A leucine on the face of a helix, flanked by acidic side chains and a nearby tryptophan, marks this site on an acylphosphatase from Alphaproteobacteria. The binder is a nanobody. All structures and binding effects described here are computed, not measured.

Target sequence: MKEIAYSIRVTGHVQGVAYRAWTRSEAQLLGVRGWVRNRGDGSVEALVAGPEDRVKEMVAAMSEGPGAARVTDVWTEPAEPANVPQGFKITG

Starting nanobody: QLQLVESGGGLVQAGGSMRLSCAASGSISKGLMGWHRQAPGKQRELVAAIKIEKAFYDDSVKGRFTISRDNTKNTVYLQMNSLKVEDTAVYYCARLDWSDGYGLYWGQGTQVTVSS

Predicted complex (target, then binder):
């Protein structure tokens, strides 16, 4: 199977609204690996890897977020799947 | 409170078929649903997931397994055909319904054993 990876940055009202917990749950169910963390500027950063169709669905879901979140923008940058750890963790 | 109940597992010979069912206590029409499996000594891994009409499969089961749902019965199915010994695992139903507050819910699991 061909894997892809993205480094992701999410802006808006995305901290303090369970965004990271939701992200981990979505990733677990879709079988996508990586991590998610809050950034000091109020954004959320993530690194995700897995099969292309599942990673693309993960990014689409992150544009919506959980009901309390208000996503303004999602930026993605290709990343190397080999550098993405197994499992999915909240790192910060 | 959401509850998920798996059924349909058991012993089957390689090449055979089996259908797993996962009955949910609430509506499943909008949530992300899926089946994961855990073989002895291995981590739980995705088998199939479904959201609305879009289905996702692990490569090891594509063409052999089909995930589907019946929203009127609040039930998700996994049809497993052409079963292989390596499909032996505990199969867990999972549901993510964010409307009830971060809810990733797992069922109790149902054992599938494929004998050669």
């Amino acid at each position: 199977m061909k894997e892809i990876a993205y480094s992701i940055r999410v802006t808006g009202h995305v901290q303090g609204v369970a965004y990271r917990a939701w992200t981990r749950s979505e990733a677990q169910l879709l079988g996508v690996r990586g991590w998610v963390r809050n950034r000091g500027d109020g954004s959320v950063e993530a690194l995700v890897a897995g099969p292309e169709d599942r990673v693309k669905e993960m990014v689409a879901a992150m544009s919506e977020g959980p009901g309390a979140a208000r996503v303004t923008d999602v930026w993605t940058e290709p990343a190397e799947p080999a550098n993405v750890p197994q499992g999915f963790k909240i790192t910060g | 409170q959401l509850q998920l109940v798996e059924s349909g597992g058991g012993l089957v010979q390689a090449g055979g078929s089996m259908r797993l069912s996962c009955a949910a206590s609430g509506s499943i029409s909008k949530g992300l649903m899926g089946w994961h499996r855990q073989a002895p000594g291995k981590q739980r891994e995705l088998v199939a997931a479904i959201k609305i009409e879009k289905a996702f499969y692990d490569d090891s089961v594509k063409g052999r397994f089909t995930i589907s749902r019946d929203n009127t019965k609040n039930t998700v199915y996994l049809q497993m055909n052409s079963l292989k010994v390596e499909d032996t695992a505990v199969y867990y139903c999972a549901r993510l319904d964010w409307s009830d507050g971060y809810g990733l819910y797992w069922g109790q699991g149902t054992q599938v054993t494929v004998s050669s």

Numbering runs sequentially along each chain and follows no antibody scheme. Each variant is compared with the reference, the best design up to that point, and its swaps are carried forward only where stated.

The first swap is L104T in CDR3, where the leucine rests against the target's Ser25, Gln28 and Leu29. The variant ranks far worse. Its complex cannot be modelled reliably, but a short, polar threonine is probably a poor cover for this stretch of helix.

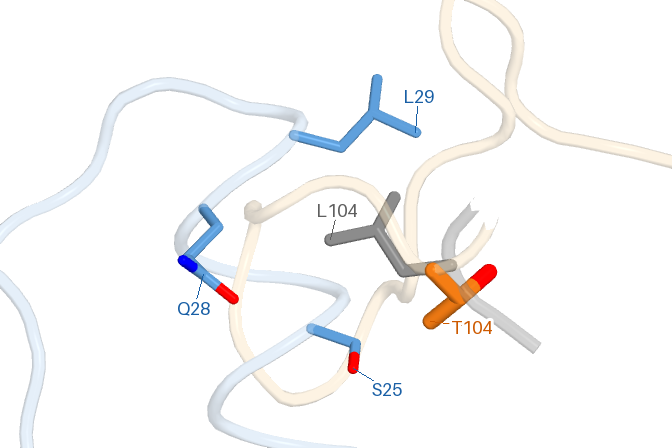
L104T laid onto the reference pose, with the old side chain gray, the new one orange and target Ser25, Gln28 and Leu29 blue. Here and below, any dashes link polar atoms that lie close in one sampled model; some don't hold up in repeat predictions, and the text doesn't count them.

K51R changes a CDR2 lysine that forms salt bridges with target Glu26 and Glu57. Predicted binding is far stronger, and the variant becomes the reference. Arginine keeps both partners, and its broad guanidinium group may span the carboxylates with better geometry than lysine's single amine.

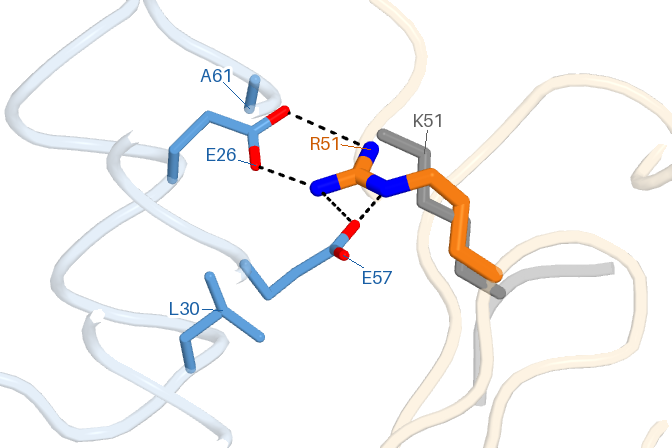
K51R among target Glu26, Leu30, Glu57 and Ala61.

In CDR3, W98Y replaces a tryptophan lying against target Ala18, Ala21, Trp22 and Pro66. The swap is computed to be favorable and is kept. Tyr98 only grazes target Glu26, but the binder's Tyr102 now reaches target Ala18 and Trp22 and gains a backbone hydrogen bond to Ser25. The smaller ring may give its neighbor room to settle.

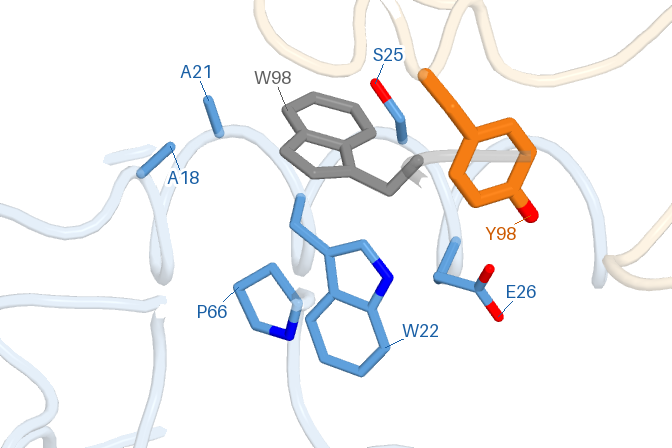
W98Y with target Ala18, Ala21, Trp22, Glu26 and Pro66.

G34E and Y98W come together, altering a CDR1 glycine at the edge of target Leu29 and the tyrosine near target Glu26. The pair is predicted to be severely damaging. No dependable pose emerges. Restoring tryptophan undoes a gain, and glutamate may force a charge against the leucine, but its share of the loss is unknown.

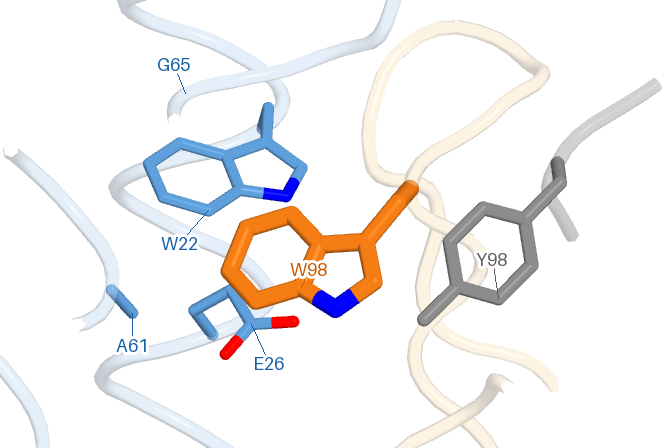
Y98W laid onto the reference pose, near target Trp22, Glu26, Ala61 and Gly65.

Y102G removes a CDR3 ring that contacts target Ala18, Trp22 and Pro66 and hydrogen-bonds to the backbone of Gly67. This variant is inferior by the score. Only the position's backbone bond to target Ser25 survives. Lost packing may matter, as may the flexibility that glycine brings to a loop.

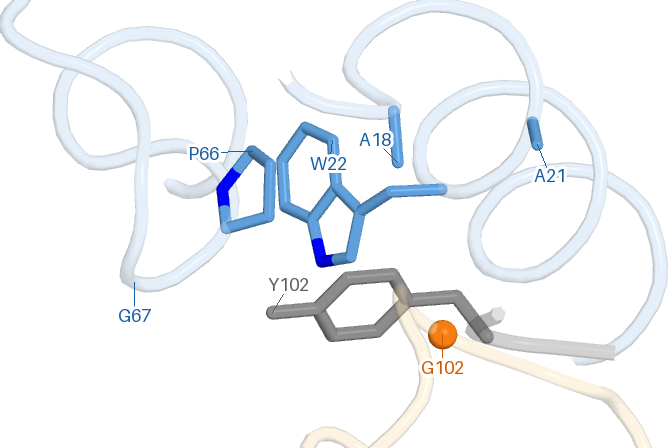
Y102G beside target Ala18, Trp22, Pro66 and Gly67.

L104N exchanges the leucine that now leans on target Gln28 and Leu29. Predicted binding is much weaker. Asparagine hydrogen-bonds to target Ser25 but leaves both former partners, and the binder's His36 loses its bond to the backbone of target Leu29. A new polar contact apparently cannot repay the loss of hydrophobic cover.

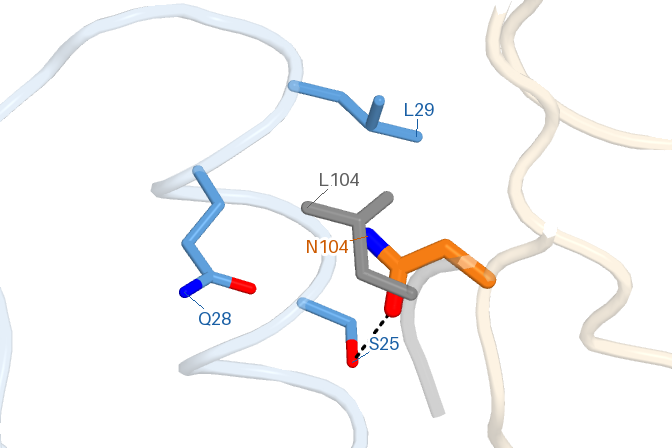
L104N with target Ser25, Gln28 and Leu29.

Two CDR3 swaps, L96V and G103P, alter a leucine touching target Ser25 and Glu26 and a glycine that skims Ser25. The ranking hardly moves. Val96 trades target Glu26 for Leu29, while Pro103 stays peripheral. Each swap may be harmless, or their effects may cancel.

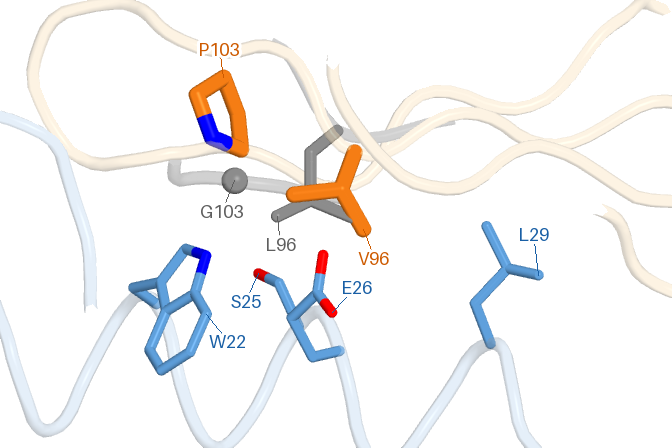
L96V and G103P near target Trp22, Ser25, Glu26 and Leu29.

L32V shortens a CDR1 leucine seated against target Glu26, Leu29 and Leu30. The change is computed to be strongly unfavorable. Valine touches the same residues, yet the binder's His36 loses its bond to the target backbone and contacts shift around binder Arg51. Leucine's reach may help set how the two surfaces meet.

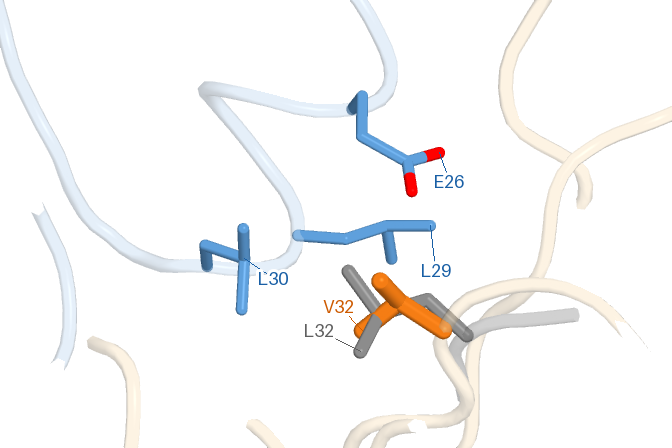
L32V against target Glu26, Leu29 and Leu30.

G101T adds a side chain to a CDR3 glycine that scarcely meets target Ala21. It is predicted to be tolerated, without a gain. Threonine is just as marginal a contact, which suggests that this position lies outside the tightly fitted area.

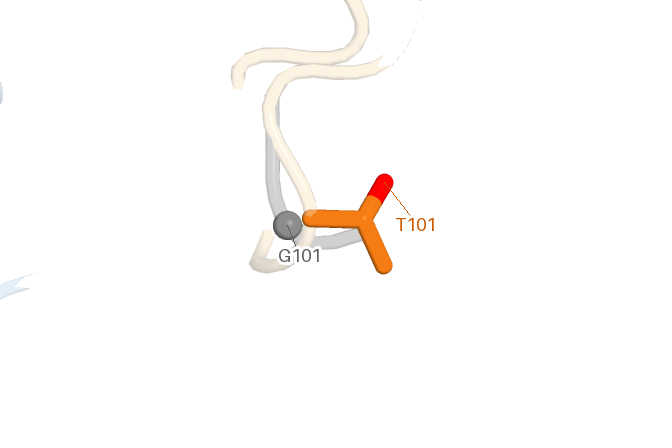
G101T, with no target residue close enough to be drawn.

R51H replaces the arginine bridging target Glu26 and Glu57. The result ranks far below the reference. Histidine touches and hydrogen-bonds to Glu57, but both salt bridges vanish. Being shorter and mostly uncharged, it seems ill suited to a pair of acids.

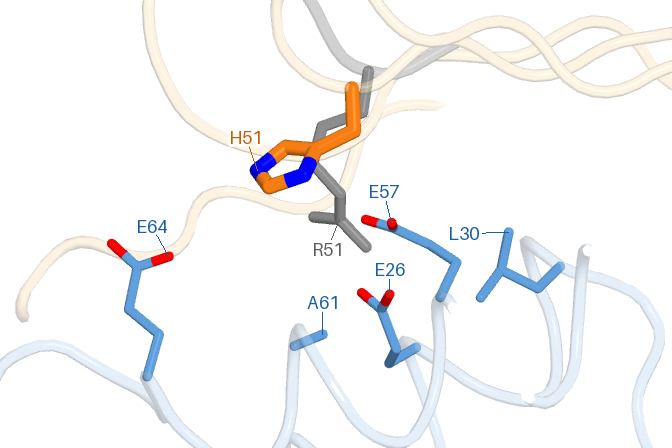
R51H among target Glu26, Leu30, Glu57, Ala61 and Glu64.

With L96Y, a ring takes the place of the leucine on target Ser25 and Glu26. Binding is predicted to be far weaker. Tyrosine lies against target Trp22 and Ser25, contacts that the binder's Tyr102 loses, and binder Arg51 parts from target Glu26. The extra bulk probably displaces useful neighbors.

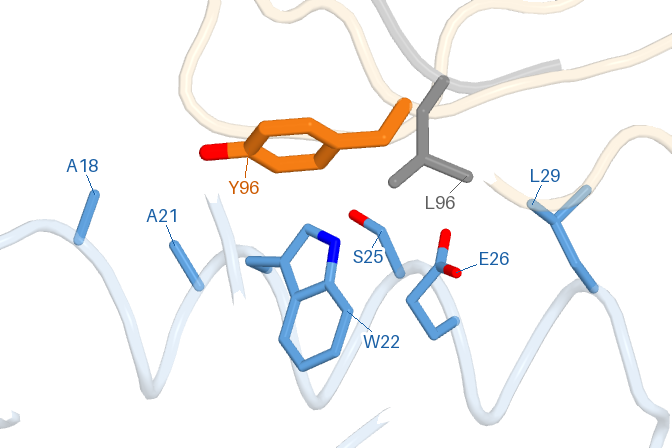
L96Y with target Trp22, Ser25, Glu26 and Leu29.

D58S changes a CDR2 aspartate that pairs with target Arg54. The variant ranks level with the reference. Serine hardly reaches the arginine, so the salt bridge appears to be worth little, as is common where water competes for charged groups.

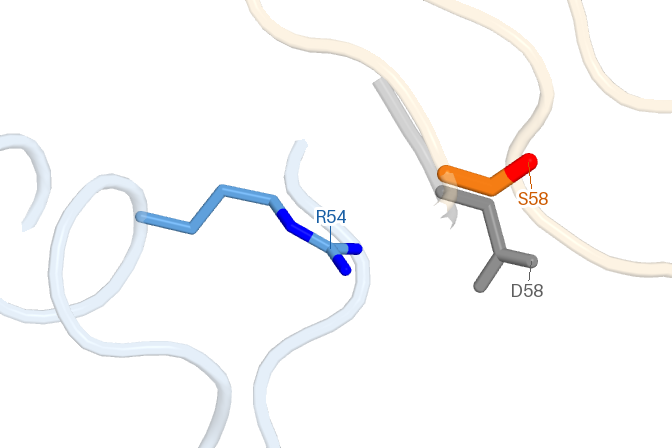
D58S beside target Arg54.

Also in CDR2, F56L replaces a phenylalanine spread across target Leu30, Asp53, Arg54 and Glu57. Predicted binding is essentially unchanged. Leucine retains Leu30 and Arg54, while the binder's Lys62 gains a salt bridge to target Asp53. A smaller hydrophobic group seems sufficient.

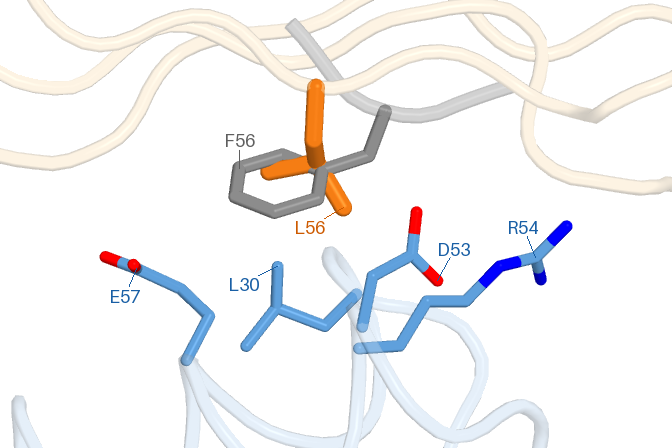
F56L with target Leu30, Asp53, Arg54 and Glu57.

F56R puts a charge in place of that same phenylalanine and its contacts. It is far inferior by the score. Arginine forms a salt bridge with target Glu57 and bonds to the backbone of Asp53, but leaves Leu30 and Arg54. Those bonds may not cover the cost of placing a charge by a hydrophobic patch and another arginine.

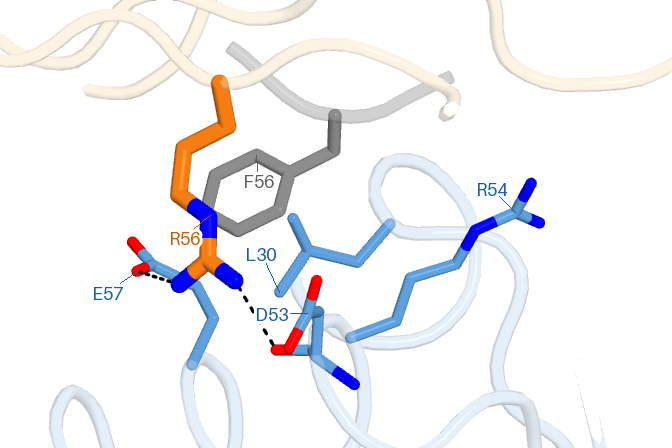
F56R with target Leu30, Asp53, Arg54 and Glu57.

M33S, at a CDR1 methionine in faint contact with target Leu29, is paired with L96V, at the leucine on target Ser25 and Glu26. The combination is predicted to be advantageous, and both swaps enter the reference. Ser33 remains marginal, and Val96 meets target Ser25 and Leu29. Binder Leu46 gains target Leu29 and Leu30, and binder Tyr98 bonds to target Trp22, although binder Phe56 loses some packing. The interface may be reseating slightly, but neither swap is tested alone, so the credit belongs to the pair.

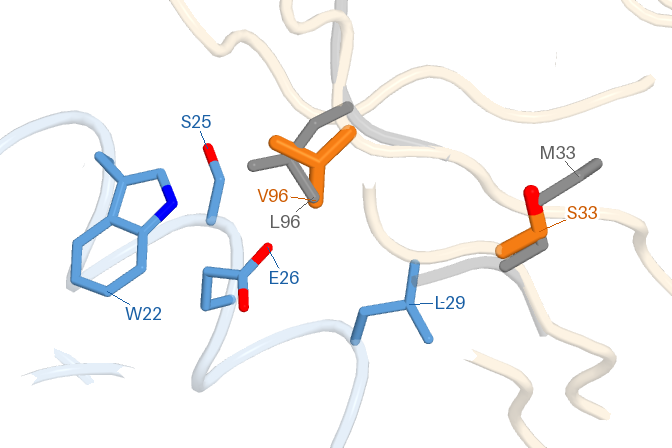
M33S and L96V near target Trp22, Ser25, Glu26 and Leu29.

K54Y and R95V alter a CDR2 lysine paired with target Glu57 and a CDR3 arginine on the fringe of target Leu29. Together they rank about the same as the reference. Tyr54 rests on Glu57 and hydrogen-bonds to it, perhaps making up for the salt bridge, while Val95 stays on the fringe.

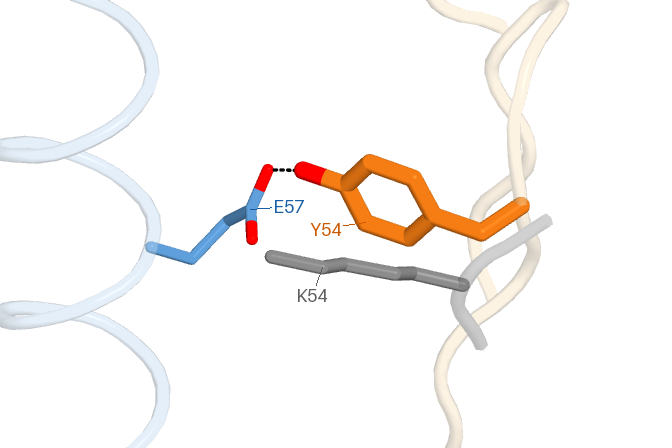
K54Y beside target Glu57.

F56L is next combined with Y102A. The phenylalanine now touches only target Glu57, while the tyrosine engages target Ala18, Trp22, Ser25, Pro66 and Gly67. The pair is predicted to be tolerated, with no net change. Leu56 holds the Glu57 contact, and Ala102 keeps Trp22 and the backbone bond to Ser25. Alanine may supply packing and stiffness that glycine lacks, though the second swap and the newer reference blur that comparison.

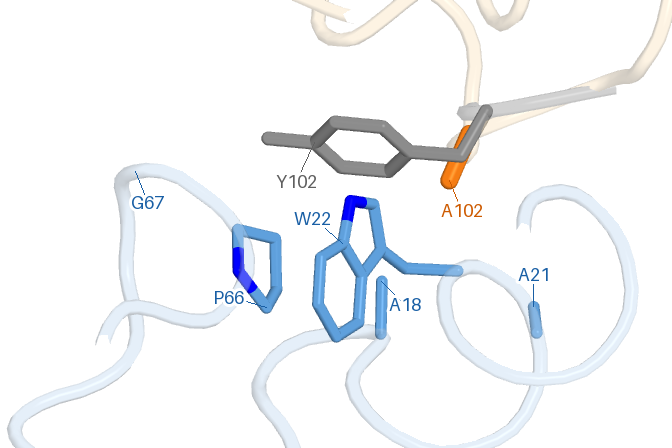
Y102A beside target Ala18, Trp22, Pro66 and Gly67.

D58Q substitutes a neutral amide for the aspartate paired with target Arg54. The computed effect is negligible. Glutamine makes almost no contact, again suggesting that this salt bridge is dispensable.

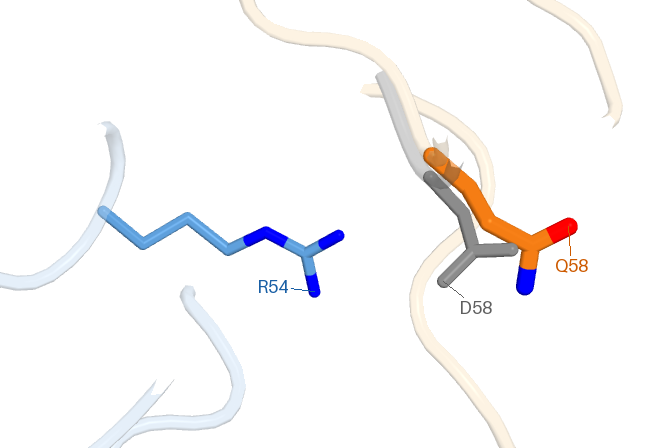
D58Q beside target Arg54.

The best design carries M33S, K51R, L96V and W98Y. It ranks far better than the start, and its interface is predicted with confidence.

Final nanobody: QLQLVESGGGLVQAGGSMRLSCAASGSISKGLSGWHRQAPGKQRELVAAIRIEKAFYDDSVKGRFTISRDNTKNTVYLQMNSLKVEDTAVYYCARVDYSDGYGLYWGQGTQVTVSS

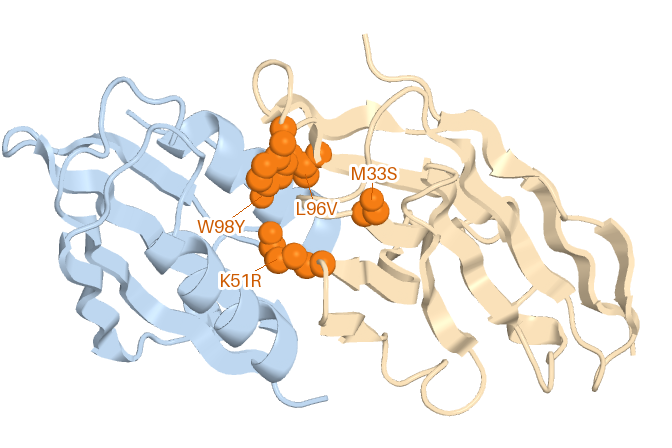
The final complex, with the target pale blue, the binder pale orange and side chains that differ from the start as orange spheres.

The predictions favor a binder that surrounds target Leu29 and Leu30 with closely fitted hydrophobic side chains. On the nanobody, that means leucine at 32 and 104, supported by Leu46, Ala94 and a modest aliphatic residue at 96, with His36 bonding to the target backbone. The target's Glu26 and Glu57 are best served by arginine at binder position 51. Near target Trp22, tyrosine is preferred to tryptophan at binder position 98, and position 102 accepts tyrosine or, in the one setting tried, alanine. Binder position 56 suits a hydrophobic residue, while 54, 58 and 101 appear more permissive.

The changes to avoid in the binder are shorter or polar replacements for the key leucines, histidine at 51, a large ring at 96, arginine at 56, glycine at 102 and possibly a charge at 34. In these models, an added hydrogen bond or salt bridge does not make up for disturbing the fit around the target's leucines.